The target is the uncharacterized protein YkkA from Bacillus subtilis.

Target sequence: MKDLSIRNDMAPTVSLLYSAVEENSLRLASIVSHMTHSELYYKGRCQTKNSTAQLLHHITNVDIRWVWRIKENRIPDHIEQAYGPMTDESGRLPEPVNQPDLDELLKRHQHVVEKLKSVCFTLTENALNQPLSFEGDTATIRWGIWHMADHNRYHQAHIEALKKEWKQDVAKYER

Starting binder sequence: MSERALRRVARSLVEDEGDDFDSAEEMAAELLYLLVFVGGEVDKTEESVSKMYRRILRFIEEELA

Predicted structure:
């Protein structure tokens, strides 16, 4: 039976939102499991797409920024320094520094999900209504947590498309 | 990474996460992870990592005093 986990150590709505993020994080790890390094850094047939590695880094960067917006309504200097900008100088997703392997990219994301969990232990039902500023716009804490799950799922579709394209490329050369 | 930049990010971690850690050493380990392994500020050699850890720990201890 499919269901979302319920946590008694969180407020009920917070638990549901956190469980959606956790579910999509587990699915993300499953989708990318067993990728070779070559597949992880594959950018499509024409080398024009964001690789799975770029997308994993991007998901983690978006998620850590939401964790801090929810916690303090700002992003600290040490977080900005470590994770870097959302886009490079050309407006594209940055390459993860030093071409980390799959295990490292997944550990980075799990580390961020653990930070979200810690913040969620402290949130009340009423806190979910609190507005946050982000990128010249406003959102509630509730929307921010939902967006972490939604954004992850959105990029899972891109990763699935890369997997399909990779499989076709490898099959082409094996024929 | 310059001494000034490293001191700035050490202060940032202490100010914003200091209460989440039991010791200066745990704070230094977290910042080391962020700067070296996530951000790539130095190579991952044992010598470079150890040198960076000691610099970080010194700045965190100064910030906590």
């Amino acid at each position: 039976m499919k269901d979302l986990s319920i946590r008694n150590d969180m407020a009920p709505t917070v638990s549901l939102l956190y469980s959606a993020v956790e579910e999509n994080s587990l699915r993300l790890a499953s989708i990318v499991s067993h990728m070779t390094h070559s597949e992880l850094y594959y950018k499509g047939r024409c080398q024009t797409k964001n690789s799975t590695a770029q997308l994993l880094h991007h998901i983690t960067n978006v998620d850590i920024r939401w964790v801090w917006r929810i916690k303090e309504n700002r992003i600290p200097d040490h977080i900005e320094q470590a994770y870097g900008p959302m886009t490079d100088e050309s407006g594209r997703l940055p390459e993860p520094v030093n071409q980390p392997d799959l295990d490292e990219l997944l550990k980075r994301h799990q580390h961020v999900v653990e930070k979200l969990k810690s913040v969620c232990f402290t949130l009340t039902e009423n806190a979910l209504n609190q507005p946050l500023s982000f990128e010249g716009d406003t959102a509630t804490i509730r929307w921010g947590i939902w967006h972490m799950a939604d954004h992850n799922r959105y990029h899972q579709a891109h990763i699935e498309a890369l997997k399909k394209e990779w499989k076709q490329d490898v099959a082409k050369y094996e024929r | 990474m310059s001494e000034r930049a490293l001191r700035r990010v050490a202060r940032s971690l202490v100010e914003d996460e200091g209460d989440d850690f039991d010791s200066a050493e745990e704070m230094a380990a977290e910042l080391l992870y962020l700067l070296v392994f996530v951000g790539g500020e130095v190579d991952k050699t044992e010598e470079s990592v150890s040198k960076m850890y000691r610099r970080i720990l010194r700045f965190i201890e100064e910030e906590l005093a």

All structures and binding outcomes here are computed predictions, with no experimental measurement behind them.

## Candidate 1

Problem: How does the starting minibinder respond to L to F at position 13 (helix 1) and M to L at position 52 (helix 3)?

Solution: The candidate outperforms it in silico and becomes the parent sequence, the base for further edits. F13 packs against target H78 as leucine does, possibly favoring ring-to-ring contact, though a backbone hydrogen bond disappears. Position 52 stays off the interface. Binder Y33 gains hydrogen bonds to target E104 and R108, while binder D20 and E30 lose salt bridges. Neither edit can be credited alone.

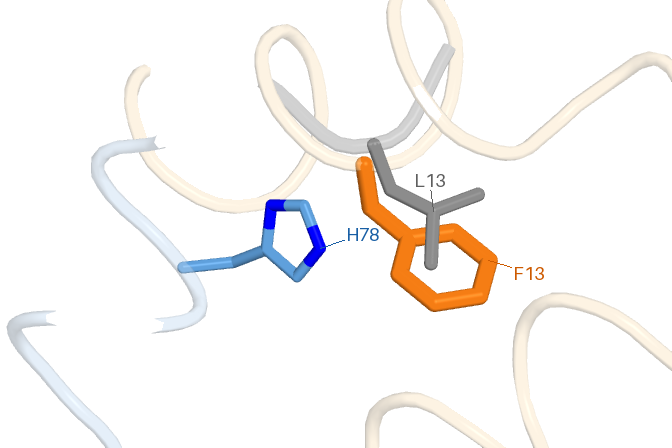
L to F at position 13 beside target H78, with the old side chain gray, the new one orange and the target blue. Only one of the repeated predictions is pictured each time, with dashes for its possible hydrogen bonds; the text counts only contacts that most of the models share.

## Candidate 2

Problem: What does A to F at position 29, in helix 2, do?

Solution: Predicted binding is about the same, so the parent sequence stays. Neither side chain contacts the target steadily, which probably leaves the ring little to contribute.

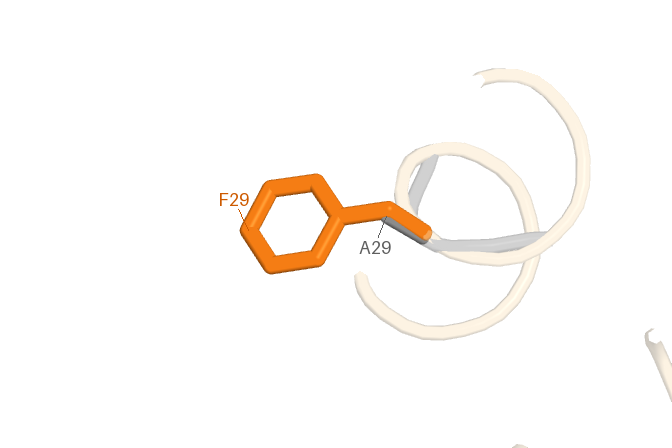
A to F at position 29, with no target residue close enough to draw.

## Candidate 3

Problem: How do R to N at position 8 and F to S at position 13, both in helix 1, fare?

Solution: The candidate is expected to be a far weaker binder and is dropped. A hydrogen bond replaces the salt bridge from position 8 to target D77. S13 still meets target H78, but offers much less nonpolar surface. Either change could contribute.

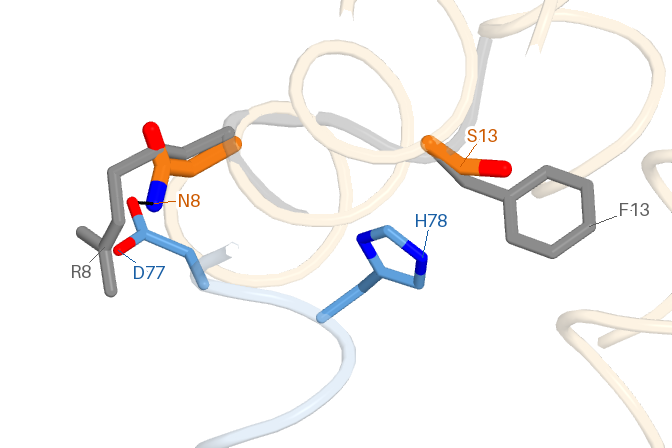
R to N at position 8 and F to S at position 13, with target D77 and H78.

## Candidate 4

Problem: What follows from Y to W at position 33 and F to W at position 37, in helix 2?

Solution: The pair underperforms in silico and is discarded. W33 rests against target R108 and H111 but lacks tyrosine's hydrogen bonds to target E104 and R108, a plausible cost. W37 keeps the backbone hydrogen bond to target R108, though its own effect is not isolated.

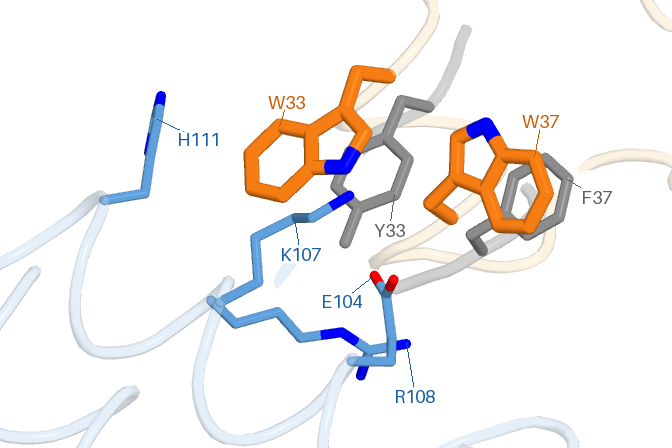
Y to W at position 33 and F to W at position 37, with target E104, K107, R108 and H111.

## Candidate 5

Problem: Helix 1 receives A to K at position 5 and V to I at position 9. What happens?

Solution: A stronger binder is expected, and both edits enter the parent sequence. Unlike alanine, K5 reaches target Q81 and hydrogen-bonds to it. The larger I9 keeps valine's packing against target H78 and Q81 and adds D77. Extra reach may help at either position.

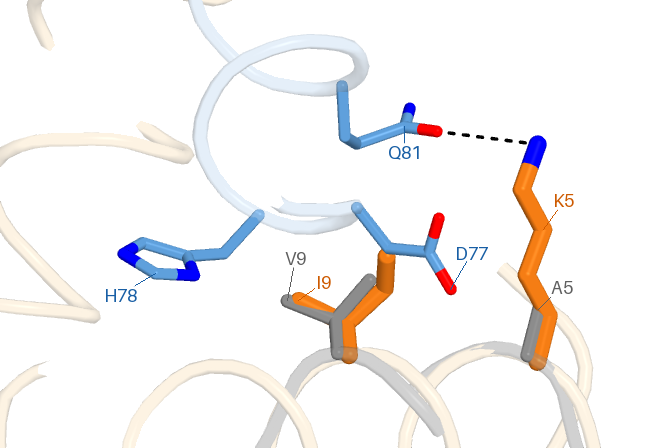
A to K at position 5 and V to I at position 9, with target D77, H78 and Q81.

## Candidate 6

Problem: What is the effect of M to T at position 1, in the N-terminal loop?

Solution: It underperforms in silico, so methionine stays. M1 lies against target Q81, whereas T1 makes no lasting contact, probably because it is too short.

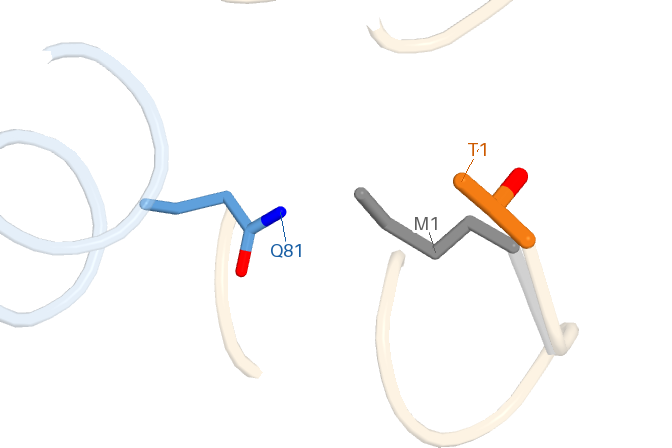
M to T at position 1, with target Q81.

## Candidate 7

Problem: How do K to M at position 5 and D to L at position 16, in helix 1, compare with the parent sequence?

Solution: They roughly match it in silico and are not kept. M5 only grazes target Q81, losing the hydrogen bond. L16 gives up the salt bridge to target R74 but packs against E72 as well as W68 and P76, which may offset the polar losses.

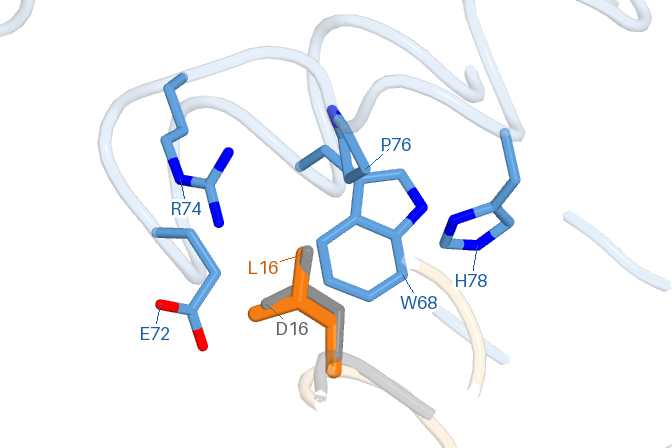
D to L at position 16, with target W68, E72, R74 and P76.

## Candidate 8

Problem: What comes of S to R at position 12 (helix 1) with L to F at position 34 (helix 2)?

Solution: The candidate underperforms heavily in silico and is set aside. R12 forms a salt bridge with target D77 but loses serine's hydrogen bonds to the target backbone at D77 and H78 and to the H78 side chain. F34 extends beyond target A82 to I64, H78, I79, Y83 and H111. Its bulk may disturb the fit, or the lost hydrogen bonds may dominate.

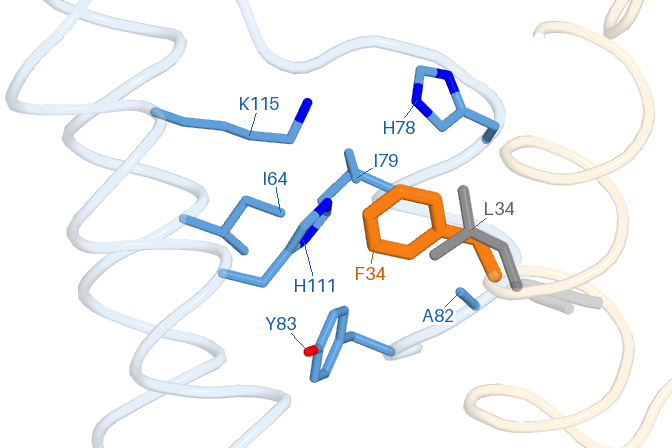
L to F at position 34, with target I64, H78, I79, A82, Y83 and H111.

## Candidate 9

Problem: What is predicted for E to Y at position 17 (helix 1) and F to I at position 37 (helix 2)?

Solution: Far weaker binding is expected, and neither edit is retained. The binder cannot be placed reliably, so its new contacts are unknown. In the parent sequence, E17 packs against target W68, hydrogen-bonds to H78 and forms a salt bridge with K115. Uncharged tyrosine cannot supply that bridge, though the edit at position 37, whose backbone bonds to target R108, may also matter.

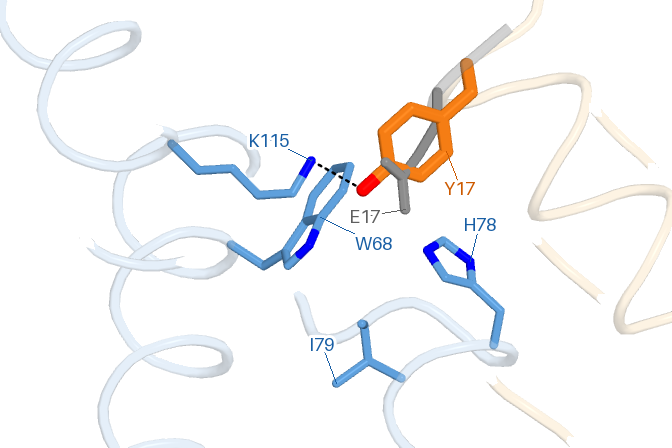
E to Y at position 17, with target W68, H78, I79 and K115.

## Candidate 10

Problem: How does the binder take I to K at position 9 (helix 1) and V to W at position 38 (helix 2)?

Solution: It underperforms by a wide margin in silico, and the parent sequence stands. No dependable binding arrangement emerges. Before the edits, I9 fits against target D77, H78 and Q81, and V38 against target A82, Y83 and R108. A charge at the first site or a bulky ring at the second could disrupt that packing.

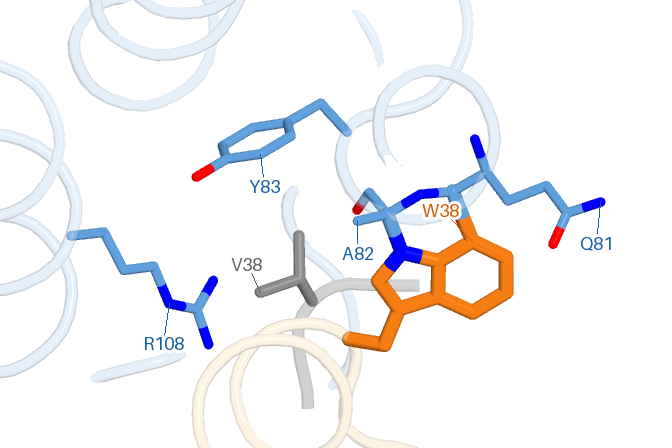
V to W at position 38, with target Q81, A82, Y83 and R108.

## Candidate 11

Problem: What does K to P at position 44, in the loop after helix 2, do?

Solution: This edit outperforms the parent sequence in silico and is carried forward. Both residues merely brush target N98, so contacts do not explain the gain. Proline may stiffen the loop.

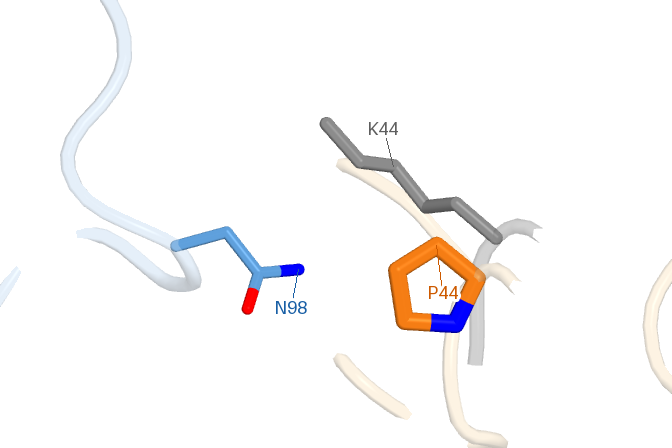
K to P at position 44, with target N98.

## Candidate 12

Problem: How does D to E at position 20, in helix 1, fare?

Solution: Expected binding is essentially unchanged, and D20 stays. Aspartate has no steady target contact, and the longer glutamate only skims target K71. Elsewhere, binder R8 loses its salt bridge to target D77 without evident cost.

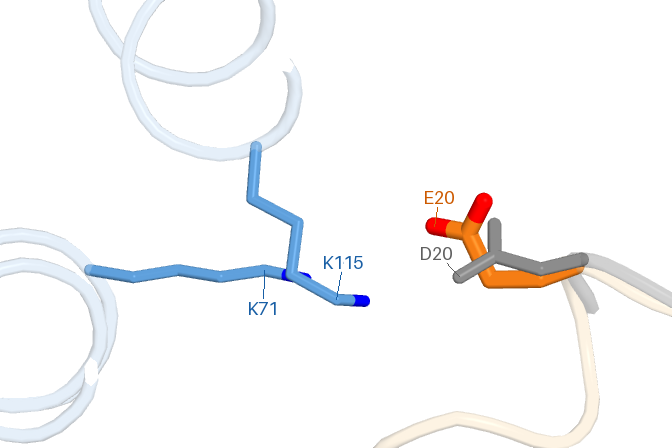
D to E at position 20, with target K71 and K115.

## Candidate 13

Problem: What results from F to H at position 13 (helix 1) and V to Q at position 38 (helix 2)?

Solution: A much weaker binder is expected, so both are dropped. The modelled complex is too uncertain to show contacts. F13 normally meets target H78, and V38 meets target A82, Y83 and R108. Both replacements are more polar, suggesting that at least one site prefers nonpolar packing.

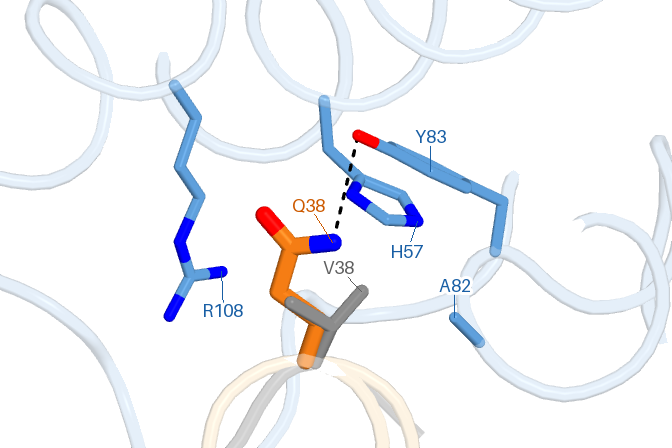
V to Q at position 38, with target H57, A82, Y83 and R108.

## Candidate 14

Problem: What happens with D to E at position 16 (helix 1) and L to M at position 34 (helix 2)?

Solution: The candidate is about level in silico and is not adopted. E16 keeps the salt bridge to target R74 and adds packing against H78, but approaches the target's negatively charged E72. M34 touches target H78 as well as A82. Added packing and repulsion may cancel.

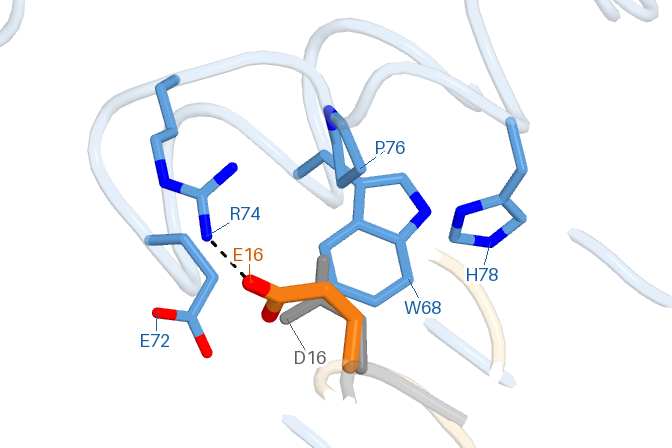
D to E at position 16, with target W68, E72, R74, P76 and H78.

## Candidate 15

Problem: What if D to E at position 16 comes with R to Y at position 8, also in helix 1?

Solution: This pairing underperforms in silico and is discarded. Y8 trades the salt bridge to target D77 for a hydrogen bond and packing, while E16 again nears target E72. Binder L34 and V38 both lose contact with target A82, perhaps reflecting a shifted helix 2. Neither edit is isolated.

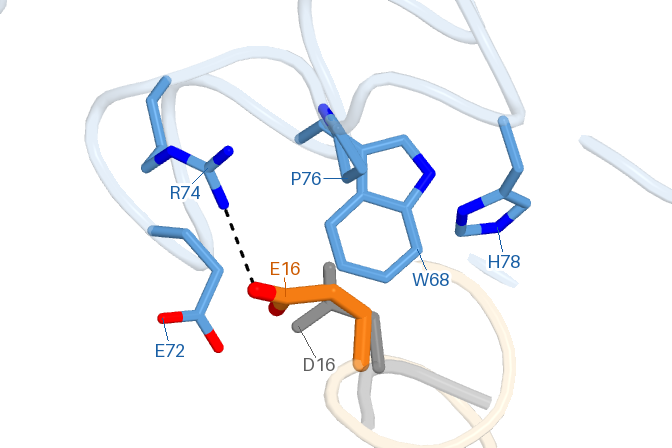
D to E at position 16, with target W68, E72, R74, P76 and H78.

## Candidate 16

Problem: How do S to E at position 12 and D to E at position 16, a helical turn apart, perform?

Solution: They are expected to give a far weaker binder and are not kept. E12 preserves the hydrogen bonds to target D77 and H78 and gains a salt bridge to R74. However, E12 lies near target D77 and E16 near target E72, so like-charge repulsion or crowding may outweigh those bonds.

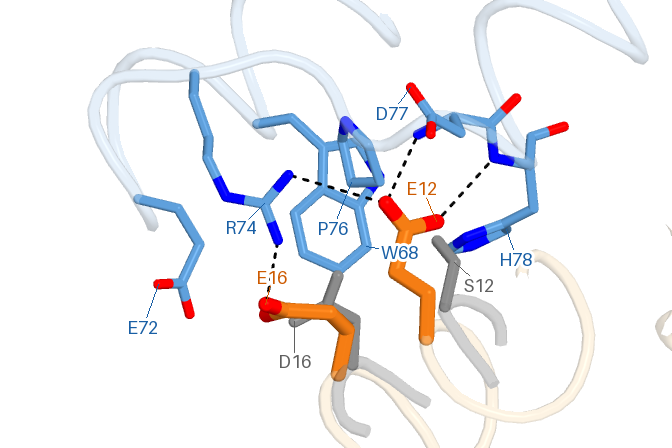
S to E at position 12 and D to E at position 16, with target E72, R74, D77 and H78.

## Candidate 17

Problem: What do S to T at position 12 (helix 1) and V to I at position 36 (helix 2) change?

Solution: The candidate underperforms sharply in silico, leaving the parent sequence in place. T12 loses serine's hydrogen bonds and hardly meets target D77 and H78. Position 36 only grazes target V97 either way, so threonine's extra methyl group is the likelier, though unproven, cause.

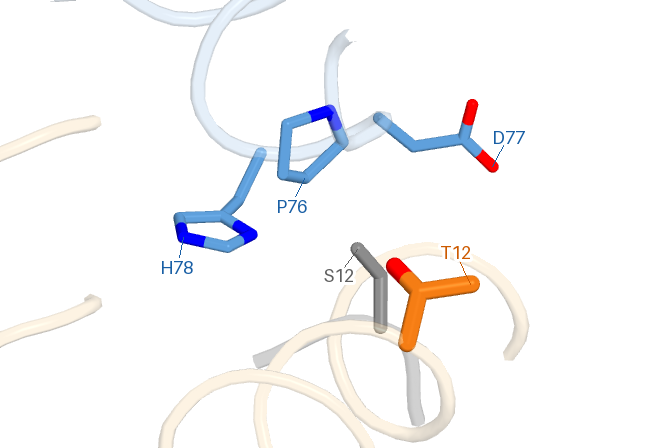
S to T at position 12, with target P76, D77 and H78.

## Candidate 18

Problem: What is expected from K to H at position 5 and S to M at position 12, in helix 1?

Solution: Predicted binding is much weaker, and both edits are dropped. H5 loses the hydrogen bond to target Q81. M12 lies against target P76 and D77 without serine's hydrogen bonds. Every larger residue tried at position 12 accompanies a large loss, suggesting a tight site, although each comes with another edit.

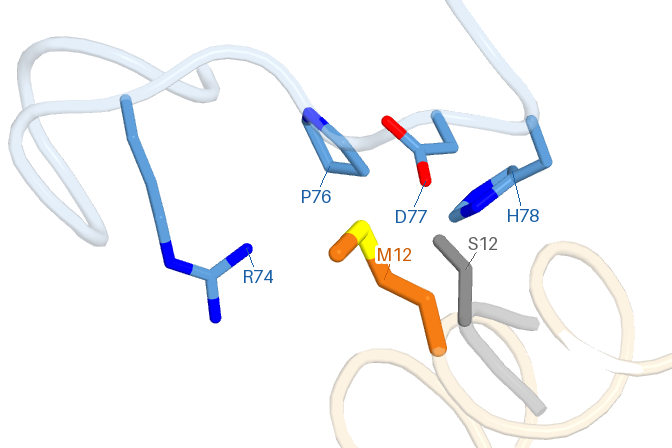
S to M at position 12, with target R74, P76, D77 and H78.

## Candidate 19

Problem: How does R to N at position 8, in helix 1, fare alone?

Solution: It performs comparably in silico, and R8 stays. N8 makes no steady contact, so the salt bridge to target D77 appears dispensable. This points to serine at position 13 as the main liability in candidate 3, although the parent sequence differs.

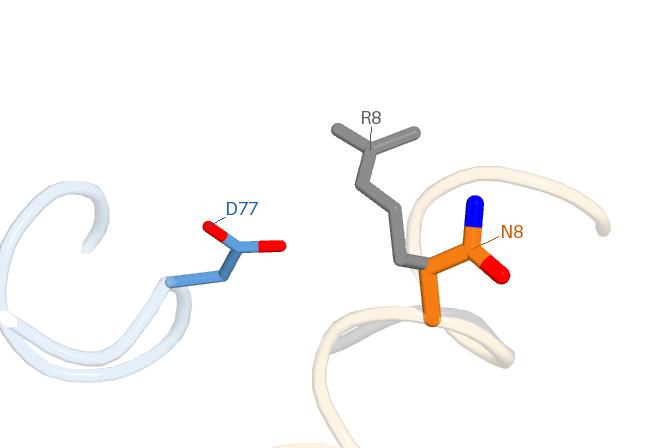
R to N at position 8, with target D77.

## What the target wants

The best design overall is: MSERKLRRIARSFVEDEGDDFDSAEEMAAELLYLLVFVGGEVDPTEESVSKLYRRILRFIEEELA

It carries K5, I9, F13, P44 and L52, and is expected to be a far stronger binder than the starting sequence.

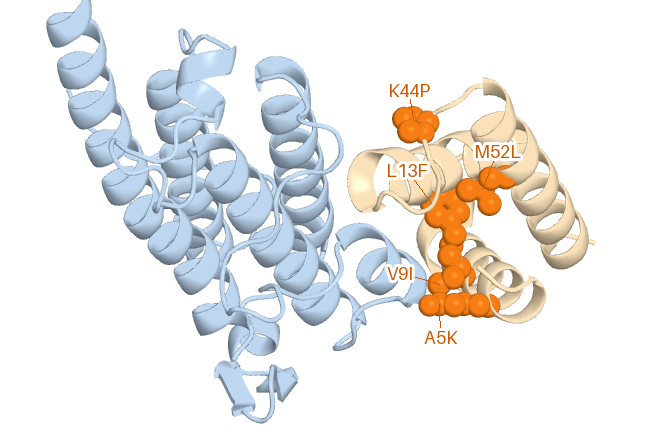
The final complex, with the target pale blue, the binder pale orange and side chains that differ from the start as orange spheres.

The predictions favor a helix 1 that fits closely against target D77, H78 and Q81, using a small hydrogen-bonding serine at position 12 between nonpolar I9 and F13. Long side chains at binder positions 1 and 5, methionine and lysine, reach target Q81. Acidic binder E17 pairs with target K115, while position 16 appears more tolerant.

On helix 2, they favor tyrosine at position 33 for hydrogen bonds to target E104 and R108, moderately sized nonpolar residues at position 34, and compact valine at position 38 against target A82 and Y83. Proline is preferred at loop position 44.

The predictions disfavor shortening position 1 and, on the evidence of paired edits, enlarging position 12, making 13 or 38 polar, charging 9, or placing bulky rings at 17, 34 or 38. Additional contacts or salt bridges alone do not ensure stronger predicted binding.